# Designing a minibinder against a DUF3489 domain-containing protein

The target is a DUF3489 domain-containing protein from Paracoccaceae.

Target sequence: MQDKTINNALLALRRQIDRDNLDGMDHVEALLSLRGVPIPRLSPARKPDVAGKGVMARMIIEALQAGHSTQSGVTAHVAARRPDLSEWDAYRRTSLCLARLKRSGRVVREGRAWRLANKGVIMA

Starting binder: SILRRLRRLIRRAPPKLKRLLRRLLRLLKRAIRRYAGDREKLKRALANIMHEAFNEVVFTADDNPGDPAIQRNFAAMDAFYNTVKDAVNQ

The two are predicted to dock like this:
Amino acid sequence: MQDKTINNALLALRRQIDRDNLDGMDHVEALLSLRGVPIPRLSPARKPDVAGKGVMARMIIEALQAGHSTQSGVTAHVAARRPDLSEWDAYRRTSLCLARLKRSGRVVREGRAWRLANKGVIMA
Amino acid sequence: SILRRLRRLIRRAPPKLKRLLRRLLRLLKRAIRRYAGDREKLKRALANIMHEAFNEVVFTADDNPGDPAIQRNFAAMDAFYNTVKDAVNQ
């Protein structure tokens, strides 16, 4: 059996995991890495459009979903996924994105804490 | 030096922001004096001062996207923030 066939099957499974929101992405990516296969970006045509700073907004929303509620905690979540950024740059970008998410009604600031907005009502 | 660059930024800043930046400069100078022998405590103290002030100006600017004076305040604060960042990371 050719290595190309195995690599292609793993890449196809990776696309399926992403498409169908299944478990196992970490394992498949680990196997591809062990085999020396470059891991391509997932760019499915059917995903919702993400304006400008969508990647940053997603990381911040994921941090809040994981239970982080302080800007320091959200910044640490972002920094872990962007090791190219200094702490100061990660904090700066997190601050700017939190401000935009707050203005669009997707997050709420409560003192020094942040949370995802409740469904339905935009907070003024 | 870092203090000379910060004083220059304050001098060029919009009038409404000058008072905040002068207060920040006093806090930064106090932290430098207090933590001169402990680089990690100094870096954390400077970060705490600047992160809090930066957020205040960011959220004010985002609440007023069409106000050029408030947007100039953000630009001046952003420059001040990055100048302190560069000095801390030397």
């Amino acid at each position: 059996m050719q290595d190309k066939t195995i690599n292609n099957a793993l890449l196809a499974l990776r696309r399926q995991i992403d498409r169908d929101n299944l478990d196992g992405m970490d394992h498949v990516e680990a196997l591809l890495s062990l085999r020396g296969v470059p891991i391509p970006r997932l760019s499915p045509a059917r995903k919702p459009d993400v304006a400008g700073k969508g990647v940053m907004a997603r990381m911040i929303i994921e941090a809040l979903q994981a239970g982080h509620s302080t800007q320091s905690g959200v910044t640490a979540h972002v920094a872990a996924r962007r090791p190219d950024l200094s702490e100061w740059d990660a904090y700066r970008r997190t601050s700017l994105c939190l401000a935009r998410l707050k203005r669009s009604g997707r997050v709420v600031r409560e003192g020094r804490a942040w949370r995802l907005a409740n469904k339905g009502v935009i907070m003024a | 030096s870092i203090l000379r660059r910060l004083r220059r930024l304050i001098r060029r800043a919009p009038p409404k922001l000058k008072r905040l930046l002068r207060r920040l400069l006093r806090l930064l100078k106090r932290a430098i004096r207090r933590y001169a022998g402990d680089r990690e405590k100094l870096k954390r103290a400077l970060a705490n001062i600047m992160h809090e002030a930066f957020n205040e100006v960011v959220f004010t600017a985002d609440d007023n996207p069409g106000d050029p004076a408030i947007q100039r305040n953000f630009a001046a604060m952003d420059a001040f923030y990055n100048t302190v960042k560069d000095a801390v990371n030397q």

All structures and outcomes here come from computational prediction, not from an assay.

## D78K

In the binder's fourth helix, D78 formed a salt bridge with target R92. Reversing its charge left predicted affinity about the same, so the starting design remained the incumbent. K78 only grazed R92, while binder H51 gained contacts with target E87 and W88. The salt bridge appeared dispensable, though other changes may have offset its loss.

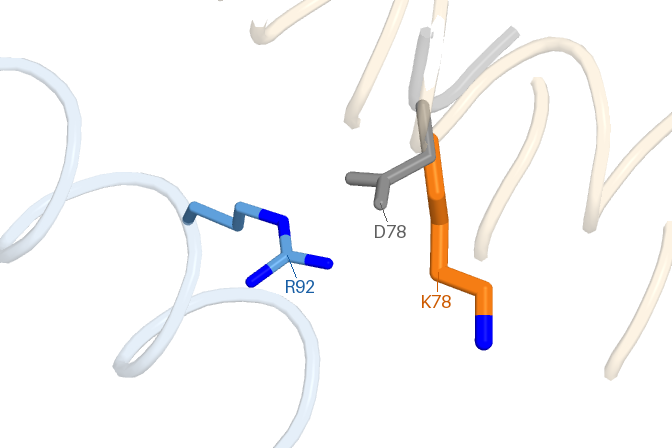
D78K beside target R92, with the old side chain gray, the new one orange and target residues blue. Here and below, any dashes link polar atoms that lie close in one sampled model; the discussion ignores those that don't recur across predictions.

## Y81F

Binder Y81, also in helix 4, lay against target W88 and R92 and hydrogen-bonded to the W88 backbone. Phenylalanine brought a large predicted loss, and the complex could not be modelled with confidence. Since the substitution removed only the hydroxyl, that hydrogen bond was probably an important anchor.

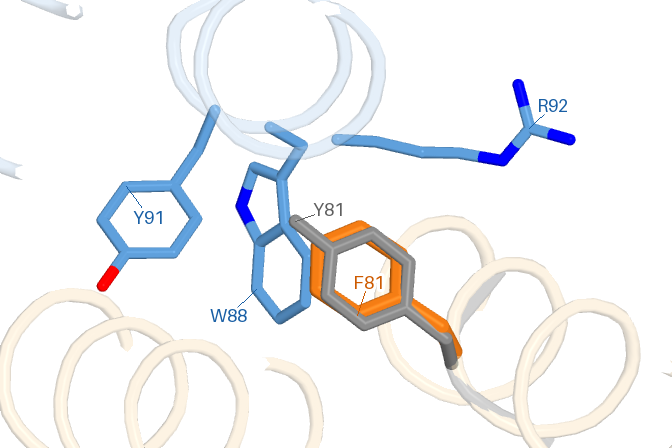
Y81F with target W88, Y91 and R92.

## F54I

From helix 3, binder F54 rested on target R92 and S95. The isoleucine variant was a far poorer predicted binder. I54 hardly reached S95, the pose shifted, and binder N55 lost its contacts with target Q71, Y91 and S95. A shorter, branched side chain likely could not replace the flat ring.

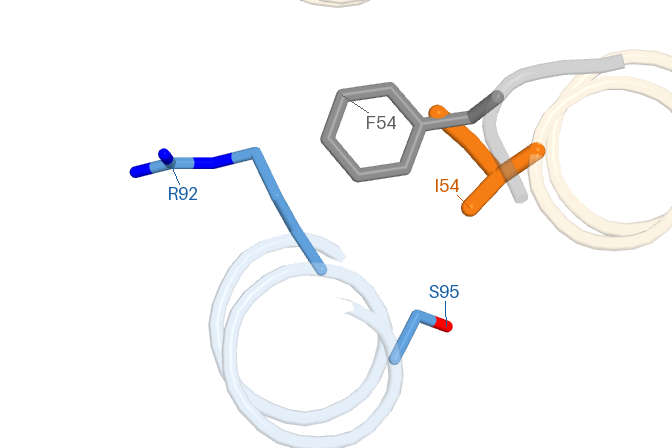
F54I with target R92 and S95.

## N82Q

Binder N82, in helix 4, only brushed target R92. Lengthening it to glutamine made no real difference to the modelled interaction. Q82 had only faint contact with target D89 and R92, as would suit a position at the interface's edge.

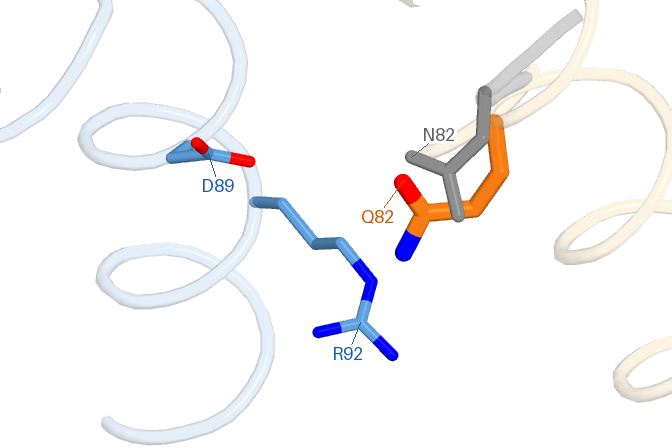
N82Q near target D89 and R92.

## D78E

This substitution lengthened the binder acid that paired with target R92. Predicted affinity fell. Yet E78 kept the salt bridge and added packing against R92, so the contacts did not explain the loss, especially as lysine had been tolerated here.

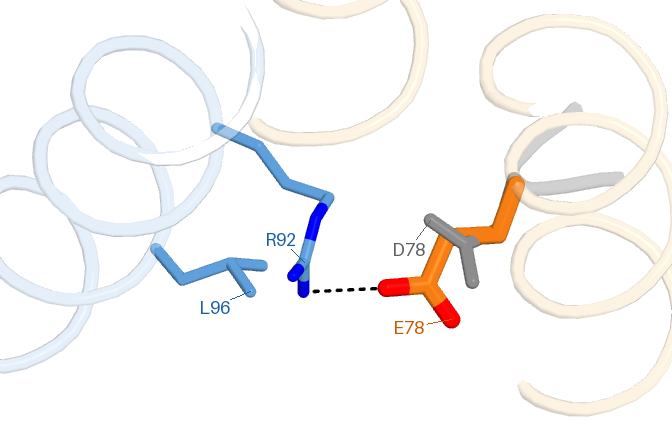
D78E with target R92 and L96.

## M50R

Binder M50, in helix 3, packed against target W88. With arginine, the modelled interaction got much weaker and no reliable pose emerged. Methionine offers a flexible, nonpolar surface to the tryptophan ring, and a charge was probably hard to accommodate in that space.

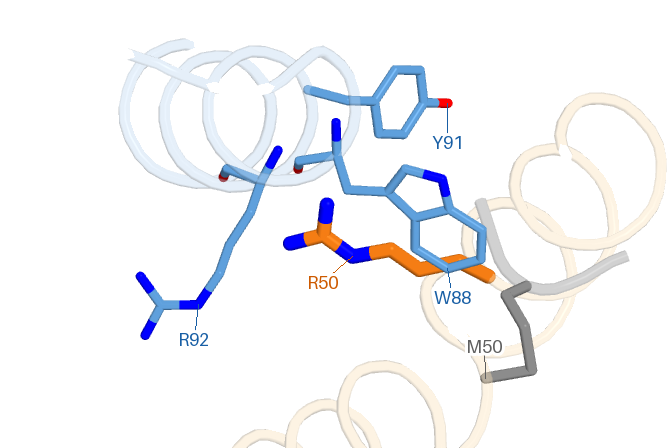
M50R laid onto the earlier design's pose, with target W88, Y91 and R92.

## N55D

Binder N55, in helix 3, hydrogen-bonded to target Q71, Y91 and S95 and leaned on Y91. Predicted affinity held steady with aspartate. D55 lost the bond to Q71 but kept the rest, suggesting that a similarly shaped hydrogen-bond acceptor was enough.

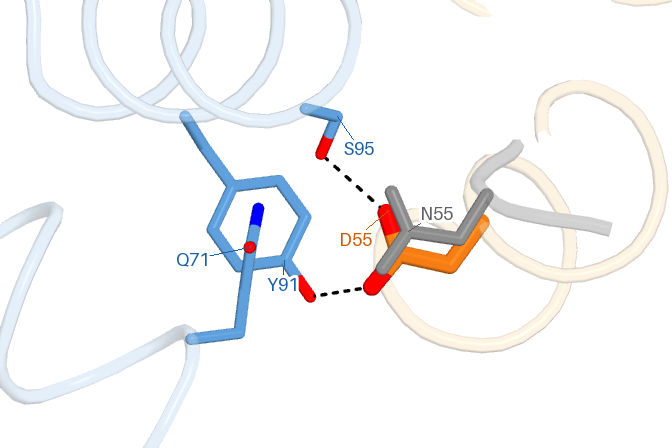
N55D with target Q71, Y91 and S95.

## Y81Q

Glutamine replaced the binder tyrosine that packed on target W88 and R92 and bonded to the W88 backbone. The result was a large predicted loss. Q81 still touched W88 and hydrogen-bonded to R92, but the backbone bond was gone, as was the salt bridge from binder E52 to target R112. Together with Y81F, this suggested that the site needed a ring holding a hydroxyl in place.

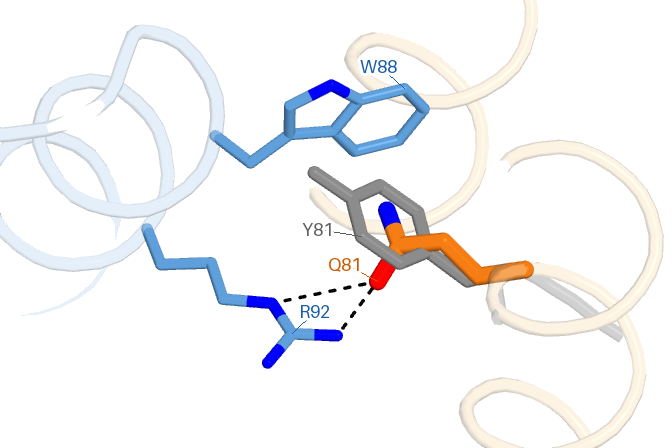
Y81Q with target W88 and R92, the old binder laid onto the new pose.

## N82D

Here binder N82, with its marginal contact to target R92, became an acid. The variant was neither a better nor a poorer predicted binder. D82 formed a salt bridge with R92 but also sat near the negatively charged target D89, so attraction and repulsion may have cancelled.

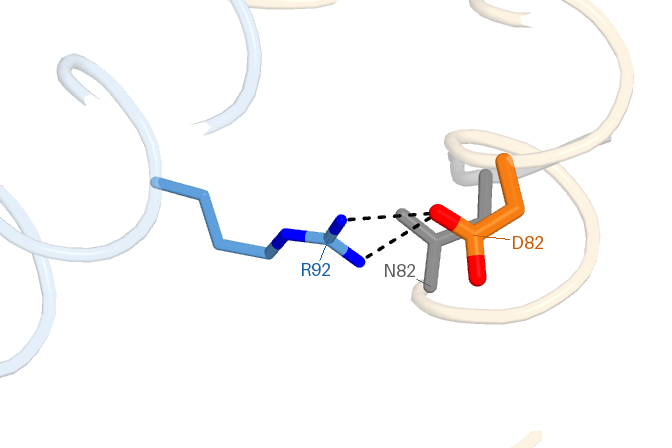
N82D beside target R92.

## A47P

Binder A47, in helix 3, sat against target W88. Predicted affinity fell sharply with proline, leaving no trustworthy pose. Proline cannot donate a helical backbone hydrogen bond, and it may have distorted the helix beside W88.

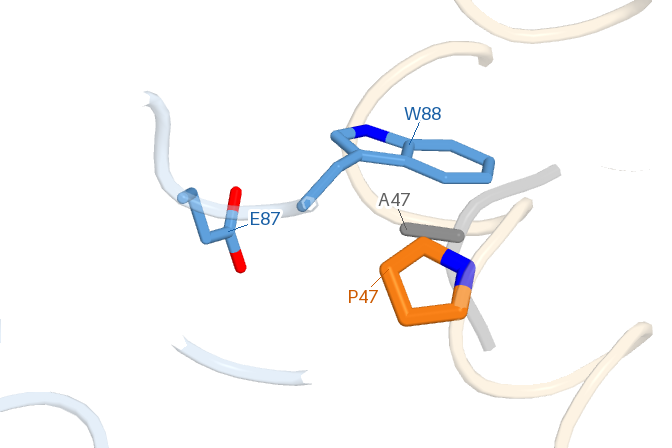
A47P laid onto the earlier design's pose, with target E87 and W88.

## F54Y

This substitution added a hydroxyl to the binder ring lying on target R92 and S95. It gave a predicted gain, and the variant became the incumbent. Y54 kept the same packing. Target Y91 gained a backbone hydrogen bond with binder H51 and lost its bond to binder N55. The new hydroxyl had no evident partner, so the benefit may have come from a subtle reseating of the helix.

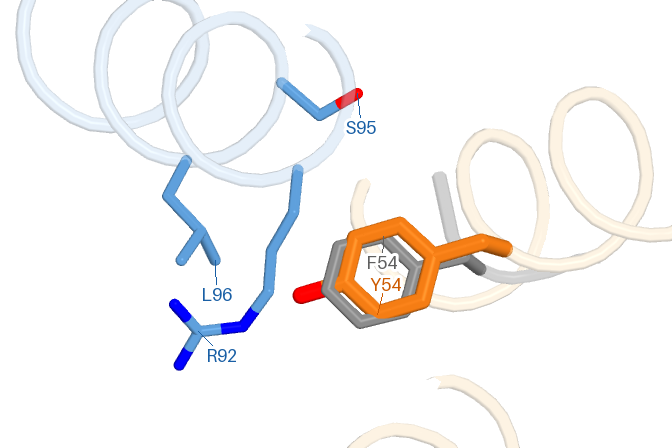
F54Y with target R92, S95 and L96.

## N82P

In the new incumbent, binder N82 skimmed target D89 and R92. Proline weakened the modelled interaction. P82 made no lasting contact with the target, but there had been little to lose. Given that glutamine and aspartate were tolerated, disruption of helix 4 next to binder Y81 was the likelier cause.

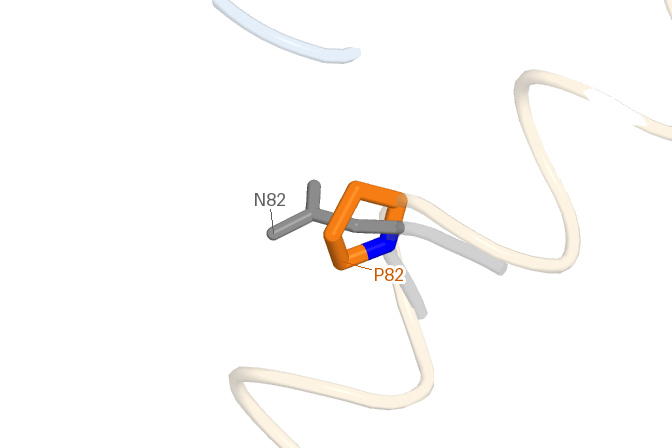
N82P with the old binder laid onto the new pose and no target residue close enough to draw.

## F59N

Binder F59, in helix 3, packed against target L98, A99, R109 and W114. The asparagine variant was a better predicted binder and took over as the incumbent, carrying Y54 with it. N59 touched only R109, while binder D63 gained a salt bridge to that arginine. Removing the bulky ring may have let the charges pair, outweighing the lost hydrophobic contact.

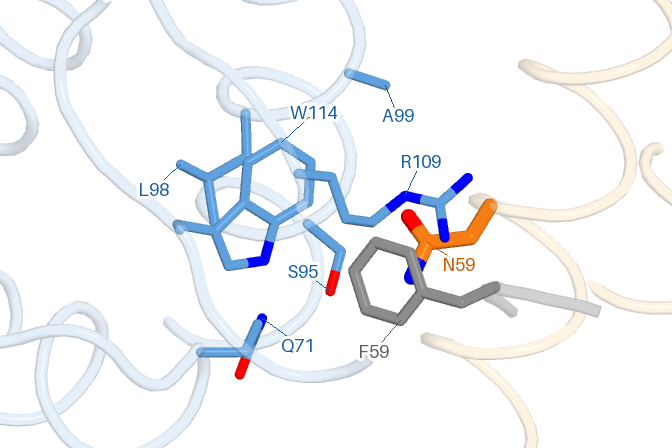
F59N with target Q71, S95, L98, A99, R109 and W114.

## Y54W

Tryptophan replaced binder Y54, which rested on target R92 and S95. Predicted affinity fell. W54 packed on R92 and L96 and hydrogen-bonded to the R92 backbone, but the S95 contact disappeared, along with the backbone bond between binder H51 and target Y91. The larger ring probably fitted this spot less well than tyrosine.

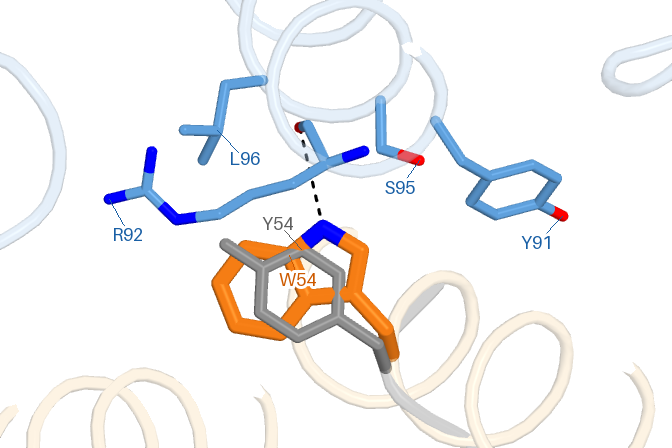
Y54W with target Y91, R92, S95 and L96, the old binder laid onto the new pose.

## D62L

Binder D62, in helix 3, touched target A99 and formed salt bridges with K102 and R103. Leucine produced a predicted loss. L62 packed against the same residues but could not pair with their charges, which likely mattered more on this basic patch.

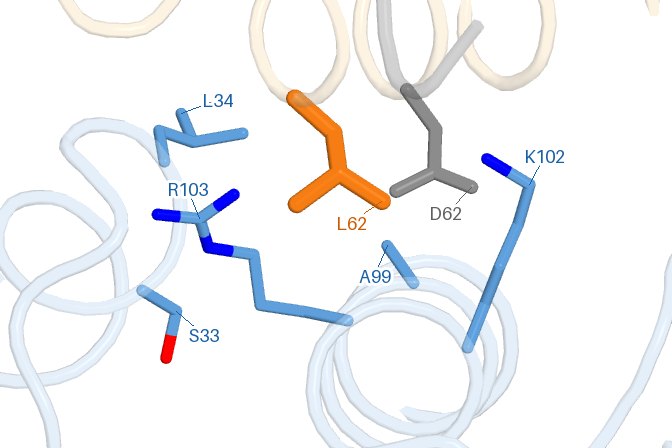
D62L with target S33, L34, A99, K102 and R103.

## A47K

Lysine replaced the small binder alanine next to target W88. The modelled interaction was essentially unchanged, and the incumbent stayed. K47 kept the W88 contact and added packing and a salt bridge with target E87. That bridge may have been too exposed to solvent to contribute much.

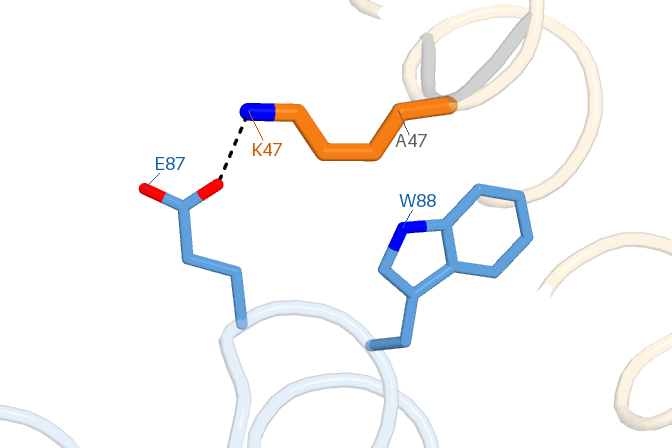
A47K with target E87 and W88, the old binder laid onto the new pose.

## The final design

The best design carried F54Y and F59N. It had a confidently modelled interface and was a far better predicted binder than the start.

Final binder: SILRRLRRLIRRAPPKLKRLLRRLLRLLKRAIRRYAGDREKLKRALANIMHEAYNEVVNTADDNPGDPAIQRNFAAMDAFYNTVKDAVNQ

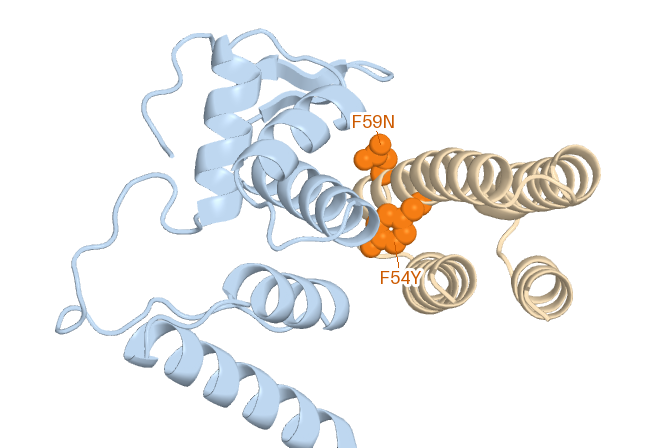
The whole final complex, with the target pale blue, the binder pale orange and side chains that differ from the start as orange spheres.

## What this target wants from a binder

The predictions favored a largely nonpolar cradle around target W88, built from binder A47, M50, H51, Y81, V84, K85 and V88. Position 81 called for tyrosine, whose hydroxyl could reach the target backbone, and position 50 preferred methionine to arginine. Position 47 accepted alanine or lysine.

Against target R92 and S95, binder position 54 did best with tyrosine, with phenylalanine behind it, while tryptophan and especially isoleucine were disfavored. Position 55 accepted asparagine or aspartate.

At the target's basic patch of K102, R103 and R109, the predictions favored polar and acidic partners: asparagine over phenylalanine at binder 59, and aspartate over leucine at 62. Binder D63 also paired with this patch, though it was never varied.

The modelled results argued against proline at binder positions 47 and 82 and glutamate at 78. They also gave little reason to chase contacts for their own sake: new salt bridges from 47 and 82 brought no predicted gain, while giving up packing at 59 did.